The target is a DUF6508 domain-containing protein from Oscillochloridaceae.

Target sequence: MISSPNEISLSQLDALLAFLPIFERPGYSFGEWQTQPGVFPYWSASPETSAFIHALHREGFITPFDWGAWPEEARRYTEGGATALATADLTTLRKLMTSYVRADRFTTGTLASLFQSGQITAVLRRLRQIRDAMGAQDQEGQ

Starting nanobody, numbered sequentially along the chain: DVQLQASGGGSVQAGGSLRLSCVASQNLSDISMMGWYRQVPGSQRERVALIFKDNTNYAGSVEGRFTISRDNAKNSIYLQMNNLKPEDSAVYYCRALRLLWYWGQGTQVTVSS

Predicted structure:
Amino acid sequence: MISSPNEISLSQLDALLAFLPIFERPGYSFGEWQTQPGVFPYWSASPETSAFIHALHREGFITPFDWGAWPEEARRYTEGGATALATADLTTLRKLMTSYVRADRFTTGTLASLFQSGQITAVLRRLRQIRDAMGAQDQEGQ
Amino acid sequence: DVQLQASGGGSVQAGGSLRLSCVASQNLSDISMMGWYRQVPGSQRERVALIFKDNTNYAGSVEGRFTISRDNAKNSIYLQMNNLKPEDSAVYYCRALRLLWYWGQGTQVTVSS
């Protein structure tokens, strides 16, 4: 499988990147933890955060892959933040986001922590750099 | 990176008490949620207790008998287990959420009738 089902178009990337200005607003609330005595804590995502999570699936950004050593790689990128992300390519960002979504499906709080810390916003900033580079290369006539 | 070391397991007769400790390598102020899970052979790990800020939550099977607490000065959480029953026998694991969830090493609790 060389390109077709794994390719992400510029318009698909732009649909995800449309959330970046929202997430960058100072004081933006990604969601709220719901805590009550005797009730297991859960996180209620904001409408825009929930829409972004849905967009990750809708735009095909979330993709199965061979996990191999990827739990360790996801940890390294997550702990390294923007510095570690600075050289990540599109495939790496897709694997990373897929890892986050999978972890959250089985363990509550992963996406809440990653949104609130700014890690997801950092992924989007790196994605914007990649998208801008793709757009510059796509300047030839067709 | 969060490293977690659990201790305090052992053998005790039914009705007895044990106190588990879990020391984190990171300052607890950087950790949003911590808790205790347990596992018997052949089963999945199950939640026992969680602490999030000042909020605590317990599995129904241990409520009223177990108490989770936190000591930020020692980077530790504790599980005080009272009135232990044979069905509480398991390997107990602590867990913490800092960006991702991290597991500690297990500590065995054995409750004999």
């Amino acid at each position: 499988m060389i390109s077709s089902p794994n390719e992400i178009s510029l318009s698909q990337l732009d649909a995800l990147l449309a959330f970046l200005p929202i997430f960058e607003r100072p004081g933006y609330s990604f969601g709220e933890w719901q805590t009550q005595p005797g009730v297991f804590p859960y996180w209620s995502a904001s409408p825009e955060t929930s829409a972004f999570i849905h967009a990750l699936h809708r735009e095909g950004f979330i993709t199965p892959f061979d996990w191999g050593a990827w739990p360790e790689e996801a940890r390294r990128y997550t702990e390294g933040g923007a510095t570690a992300l600075a050289t990540a390519d599109l495939t790496t960002l897709r694997k990373l986001m897929t890892s986050y979504v999978r972890a959250d499906r089985f363990t509550t709080g992963t996406l809440a922590s990653l949104f609130q810390s700014g890690q997801i916003t950092a992924v989007l900033r790196r994605l914007r750099q990649i998208r801008d580079a793709m757009g510059a290369q796509d300047q030839e006539g067709q | 990176d969060v490293q977690l070391q659990a201790s305090g397991g052992g053998s005790v007769q039914a009705g007895g008490s044990l106190r588990l400790s879990c020391v984190a390598s990171q300052n607890l102020s950087d950790i949003s949620m911590m808790g205790w899970y347990r596992q018997v052979p052949g089963s999945q790990r199950e939640r026992v207790a969680l602490i999030f800020k000042d909020n605590t939550n317990y599995a129904g099977s241990v409520e009223g008998r177990f108490t989770i607490s936190r000591d930020n000065a020692k980077n530790s959480i504790y599980l005080q287990m009272n009135n232990l029953k044979p069905e509480d026998s398991a390997v107990y694991y602590c867990r913490a959420l800092r960006l991702l969830w991290y597991w500690g090493q297990g500590t065995q609790v054995t409750v004999s009738s």

All structures and binding outcomes here are computed, with no measured affinities behind them.

## Variant 1: positions 52 and 100

Swapping the binder's Phe52 to Tyr and Leu100 to Tyr sharply reduces predicted binding. In the starting design, Phe52 in CDR2 rests on the target's Trp33 and Thr35, while Leu100 in CDR3 lies against helical target residues Arg75, Thr78 and Tyr100. The variant cannot be placed reliably on the target. An added hydroxyl at 52 or a bulky ring at 100 might fit poorly, but the pair cannot be separated. The starting design remains the current lead.

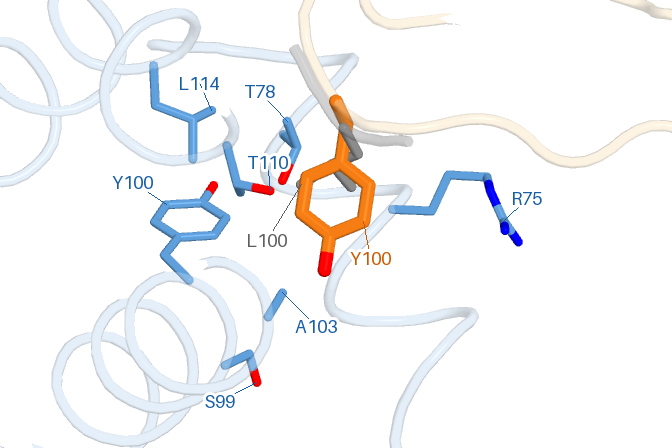
Leu100 to Tyr near the target's Arg75, Thr78 and Tyr100, with the old side chain gray, the new one orange and target residues blue. Here and below, any dashes link polar atoms that lie close in one sampled model; the description keeps to bonds found in a majority of the models.

## Variant 2: positions 53 and 56

With Lys53 to Arg and Thr56 to Met, both in CDR2, computed binding goes up. Lys53 has no stable partner, whereas arginine just reaches the target's Trp33. Thr56 brushes the target's Pro37 and Gly38, and methionine makes no lasting contact. The binder's Phe52 also gains contact with target Pro41, so the benefit may come from a better-seated loop. Both swaps enter the current lead.

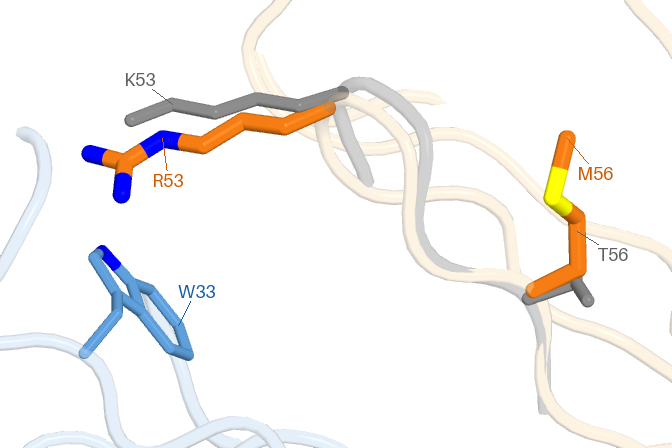
Lys53 to Arg and Thr56 to Met, with the target's Trp33.

## Variant 3: position 32

Ser32 to Leu, in CDR1, is predicted to be tolerated, with no clear gain. Serine has no consistent contact, while leucine leans on the target's Trp33. That ring already meets the binder's Met33 and Phe52, so further hydrophobic cover may add little. The current lead keeps serine.

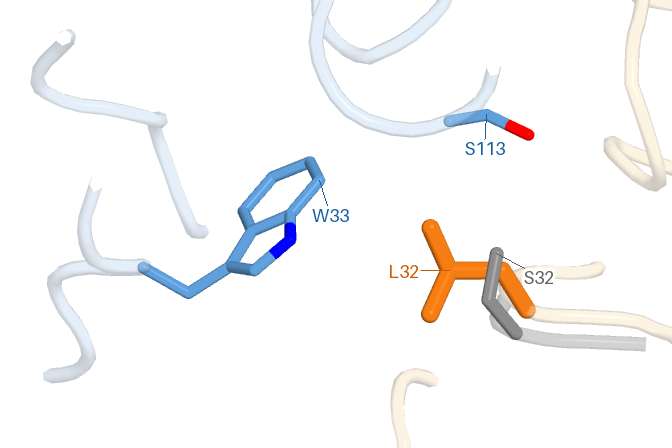
Ser32 to Leu, with the target's Trp33 and Ser113.

## Variant 4: position 55

The CDR2 swap Asn55 to Lys is expected to hurt binding. Asparagine sits against the target's Thr35, but lysine lies on Pro41 instead. The binder's Arg47 leaves target Phe40, and its Asn57 loses a hydrogen bond to the backbone of target Val39. New contacts from the binder's Met33 and Arg98 apparently do not compensate. A long, charged side chain may unsettle the fit to this largely nonpolar loop, and Asn55 stays.

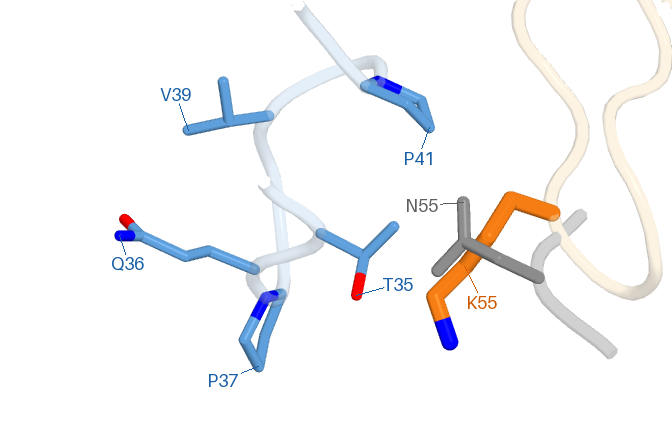
Asn55 to Lys, with the target's Thr35, Val39 and Pro41.

## Variant 5: positions 52 and 100

Computed binding goes down steeply when Phe52 to Leu is combined with Leu100 to Val. No dependable pose emerges to compare with the current lead, where Phe52 covers the target's Trp33, Thr35 and Pro41 and Leu100 meets its Arg75, Thr78 and Tyr100. Both replacements are hydrophobic but smaller, which suggests that hydrophobicity alone is not enough at one or both sites. Neither is kept.

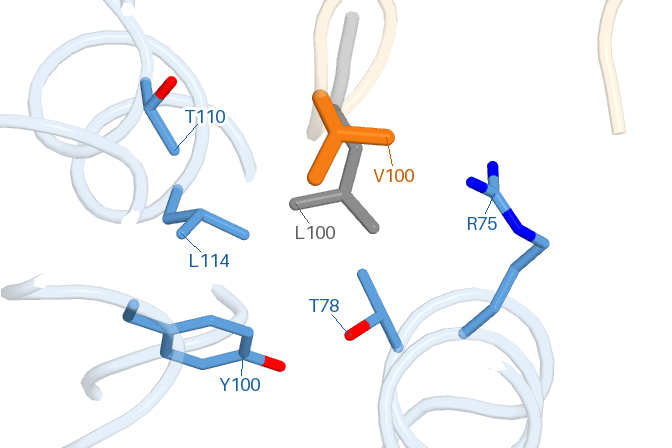
Leu100 to Val, with the target's Arg75, Thr78 and Tyr100.

## Variant 6: positions 58 and 97

Together, Tyr58 to Phe and Leu97 to Gly are predicted to be severely damaging. Tyr58 in CDR2 only grazes the target's Phe40, whereas Leu97 in CDR3 fits against its Gly109 and Ser113. The variant yields no trustworthy complex. Glycine removes a side chain and makes the backbone more flexible, so it is the likelier cause, although this is not tested alone. The current lead stands.

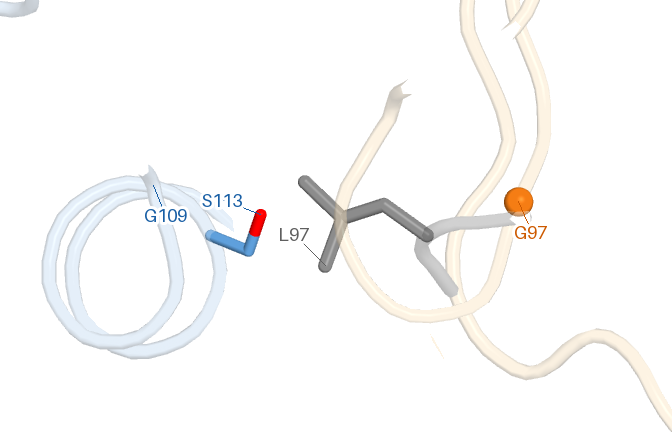
Leu97 to Gly, with the target's Gly109 and Ser113.

## Variant 7: positions 57 and 102

Predicted binding is improved by Asn57 to Tyr and Tyr102 to Val. At 57, the hydrogen bond to the target's Val39 backbone disappears, but the ring retains contact with Val39 and Phe40 and extends it to Pro41. These nonpolar residues are natural partners for an aromatic face.

In CDR3, Val102 gives up the tyrosine's contact with target Arg75 and its hydrogen bond to Glu79. Nearby, the binder's Arg98 gains a backbone hydrogen bond to target Ser113. Either swap could contribute, and both pass into the current lead.

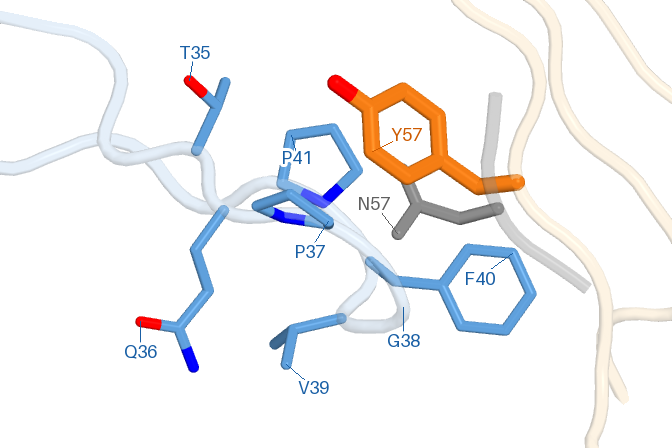
Asn57 to Tyr, with the target's Val39, Phe40 and Pro41.

## Variant 8: position 59

Ala59 to Val leaves predicted binding essentially unchanged. Either side chain only skims the target's Phe40, so this CDR2 position seems too peripheral for a little extra bulk to matter. Alanine is retained.

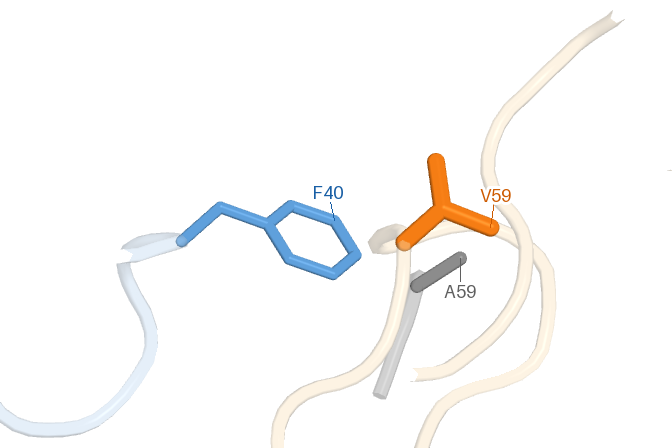
Ala59 to Val, with the target's Phe40.

## Variant 9: positions 52 and 99

For Phe52 to Met with Leu99 to Gly, computed binding goes down. Methionine still reaches the target's Trp33 and Pro41 but misses Thr35. Gly99 in CDR3 preserves the backbone hydrogen bond to target Ser113, yet has no side chain to cover Thr78. The binder's Arg98 also loses its bond to Ser113, and Leu100 parts from target Leu114. Thinner packing in both loops plausibly explains the decline, and the pair is dropped.

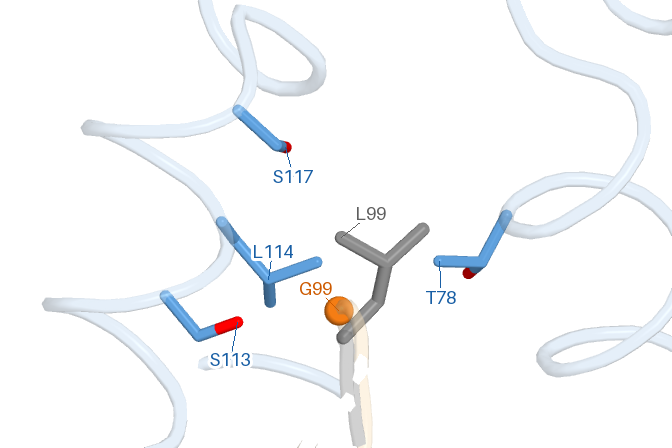
Leu99 to Gly, with the target's Thr78, Ser113 and Leu114.

## Variant 10: position 57

Tyr57 to Lys reduces predicted binding. Where tyrosine spans the target's Val39, Phe40 and Pro41, lysine holds only Phe40. Other binder residues shift too: Met33 and Phe52 pick up Phe40, but Arg47 loses it, Leu50 loses Pro41 and Phe52 loses Thr35. This single swap suggests that the target loop prefers tyrosine's flat ring to a flexible, charged chain. Tyr57 stays.

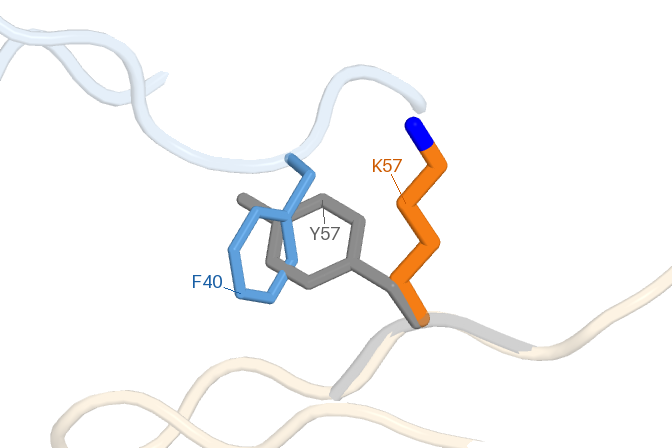
Tyr57 to Lys beside the target's Phe40, with the old binder laid onto the new pose.

## Variant 11: positions 58 and 97

Combining Tyr58 to His with Leu97 to Trp is expected to hurt binding. Histidine, like tyrosine, sits at the edge of the target's Phe40. Trp97 keeps target Gly109, leaves Ser113, and takes up contact with Thr107 and a hydrogen bond to the Thr108 backbone. The binder's Trp101 loses those same interactions and moves to target Ala103, while Leu99 loses its bond to Ser113. The large ring seems to displace a neighbor from a site already filled. The current lead is unaltered.

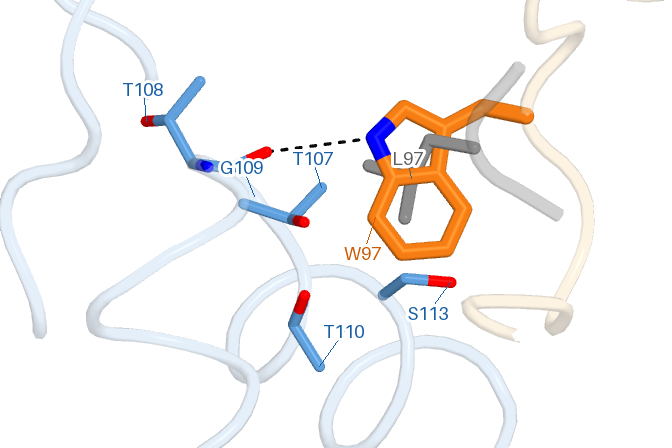
Leu97 to Trp, with the target's Thr107, Thr108, Gly109 and Ser113.

## Variant 12: positions 52 and 53

Predicted binding is greatly reduced by Phe52 to Val and Arg53 to Lys. Valine scarcely reaches the target's Trp33 and Pro41 and loses Thr35, while lysine gives up arginine's light touch on Trp33. Since lysine is the starting residue and that contact is marginal, the missing phenyl ring is probably the larger problem. Both swaps are set aside.

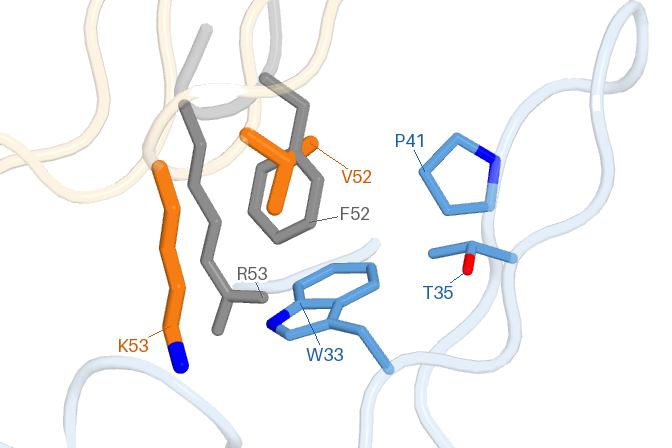
Phe52 to Val and Arg53 to Lys, with the target's Trp33, Thr35 and Pro41.

## Variant 13: position 50

With Leu50 to Ser in CDR2, computed binding holds about level. Leucine touches the target's Phe40 and Pro41, and serine only Phe40. The binder's Phe52 and Tyr57 also cover Pro41, which may make leucine's contribution dispensable. With no gain, the current lead keeps Leu50.

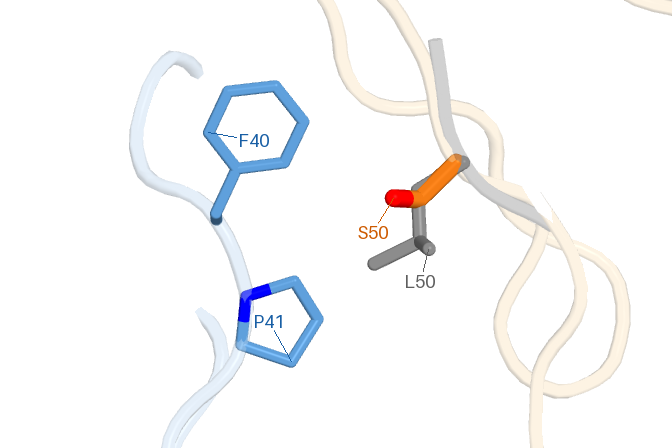
Leu50 to Ser, with the target's Phe40 and Pro41.

## Variant 14: positions 52 and 57

Phe52 to Tyr together with Tyr57 to Trp is predicted to be damaging. Tyr52 stays on the target's Trp33 and Thr35, and Trp57 on its Val39 and Phe40, but both lose Pro41. The binder's Asn55 gains contact with target Thr35, apparently too little to compensate. Larger aromatics may fit less closely around the proline, and neither is adopted.

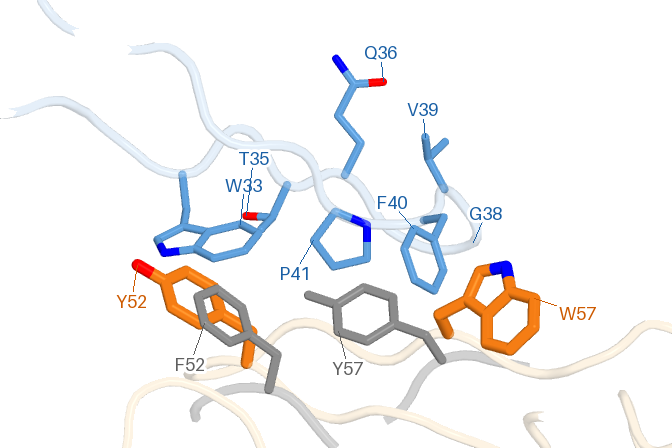
Phe52 to Tyr and Tyr57 to Trp, with the target's Trp33, Thr35, Val39, Phe40 and Pro41.

## Variant 15: position 30

Asp30 to Val, in CDR1, is predicted to be advantageous. Neither residue has a persistent contact with the target, so the contacts do not explain the result. Removing a negative charge or altering the loop's shape could act indirectly. Val30 joins the current lead.

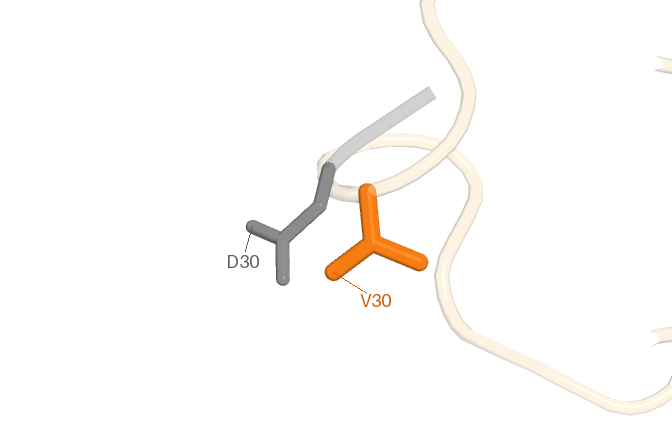
Asp30 to Val, with no target residue close enough to be drawn.

## Variant 16: positions 99 and 100

When Leu99 to Phe accompanies Leu100 to Ile, computed binding goes down markedly. Phe99 keeps the target's Thr78 and reaches Ser117, but loses the backbone hydrogen bond to Ser113. Ile100 abandons the target's Thr78, Tyr100 and Leu114 for Thr110. The binder's Ala59 settles against target Phe40, to no evident benefit. A bulkier ring and a side chain branched nearer the backbone seem to spoil the fit of CDR3 to these helical residues, so both leucines remain.

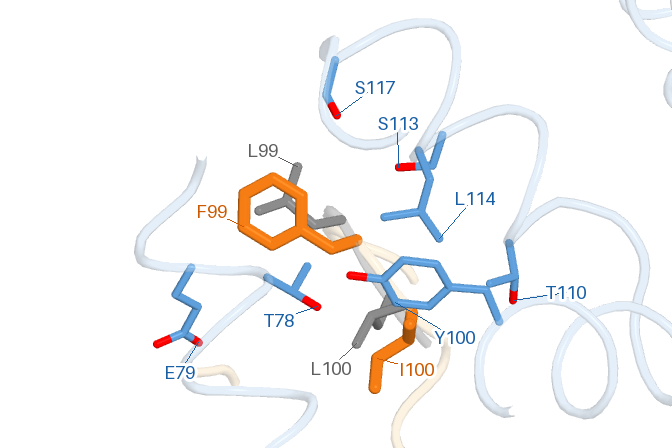
Leu99 to Phe and Leu100 to Ile, with the target's Thr78, Tyr100, Thr110, Ser113, Leu114 and Ser117.

## What the target wants

The best design overall is variant 15, which carries Asp30 to Val, Lys53 to Arg, Thr56 to Met, Asn57 to Tyr and Tyr102 to Val. Its predicted binding is greatly improved over the start, though the modelled interface is only moderately certain.

Final sequence: DVQLQASGGGSVQAGGSLRLSCVASQNLSVISMMGWYRQVPGSQRERVALIFRDNMYYAGSVEGRFTISRDNAKNSIYLQMNNLKPEDSAVYYCRALRLLWVWGQGTQVTVSS

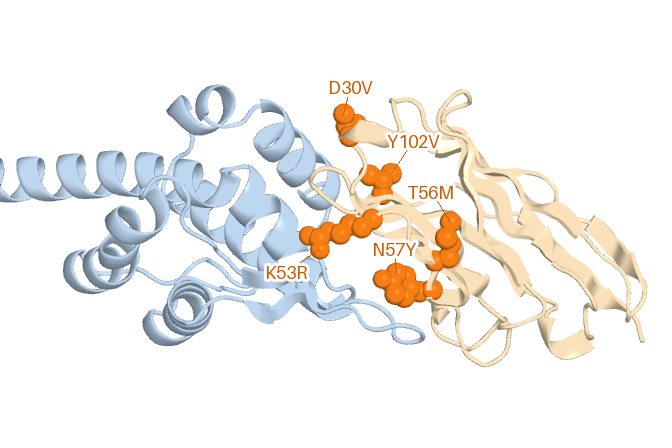
The final complex, with the target pale blue, the binder pale orange and side chains that differ from the start as orange spheres.

The predictions favor a binder that holds two patches. On the target's Trp33 and its loop from Thr35 to Pro41, they favor aromatic rings of moderate size: Phe52 and Tyr57, both reaching Pro41. Lysine at binder position 55 or 57 is best avoided, while positions 32, 50 and 59 accept the swaps tried without gain.

On the second patch, they favor leucines in CDR3: Leu97 against the target's Gly109 and Ser113, Leu99 against Thr78, and Leu100 against Thr78, Tyr100 and Leu114. Hydrogen bonds run from the binder's Arg95 to target Thr107, from Trp101 to the Thr108 backbone, and from the backbones of Arg98 and Leu99 to Ser113. The binder's Arg98 and Asp1 also form salt bridges with target Glu79 and Arg75, respectively, though neither is tested by a swap.

Every variant that replaces Phe52 or one of these leucines has lower predicted binding, although each carries a second swap that may share the blame. The predictions thus favor preserving the size and shape of these side chains and seeking gains around them, as with Val30 and the paired Arg53 and Met56.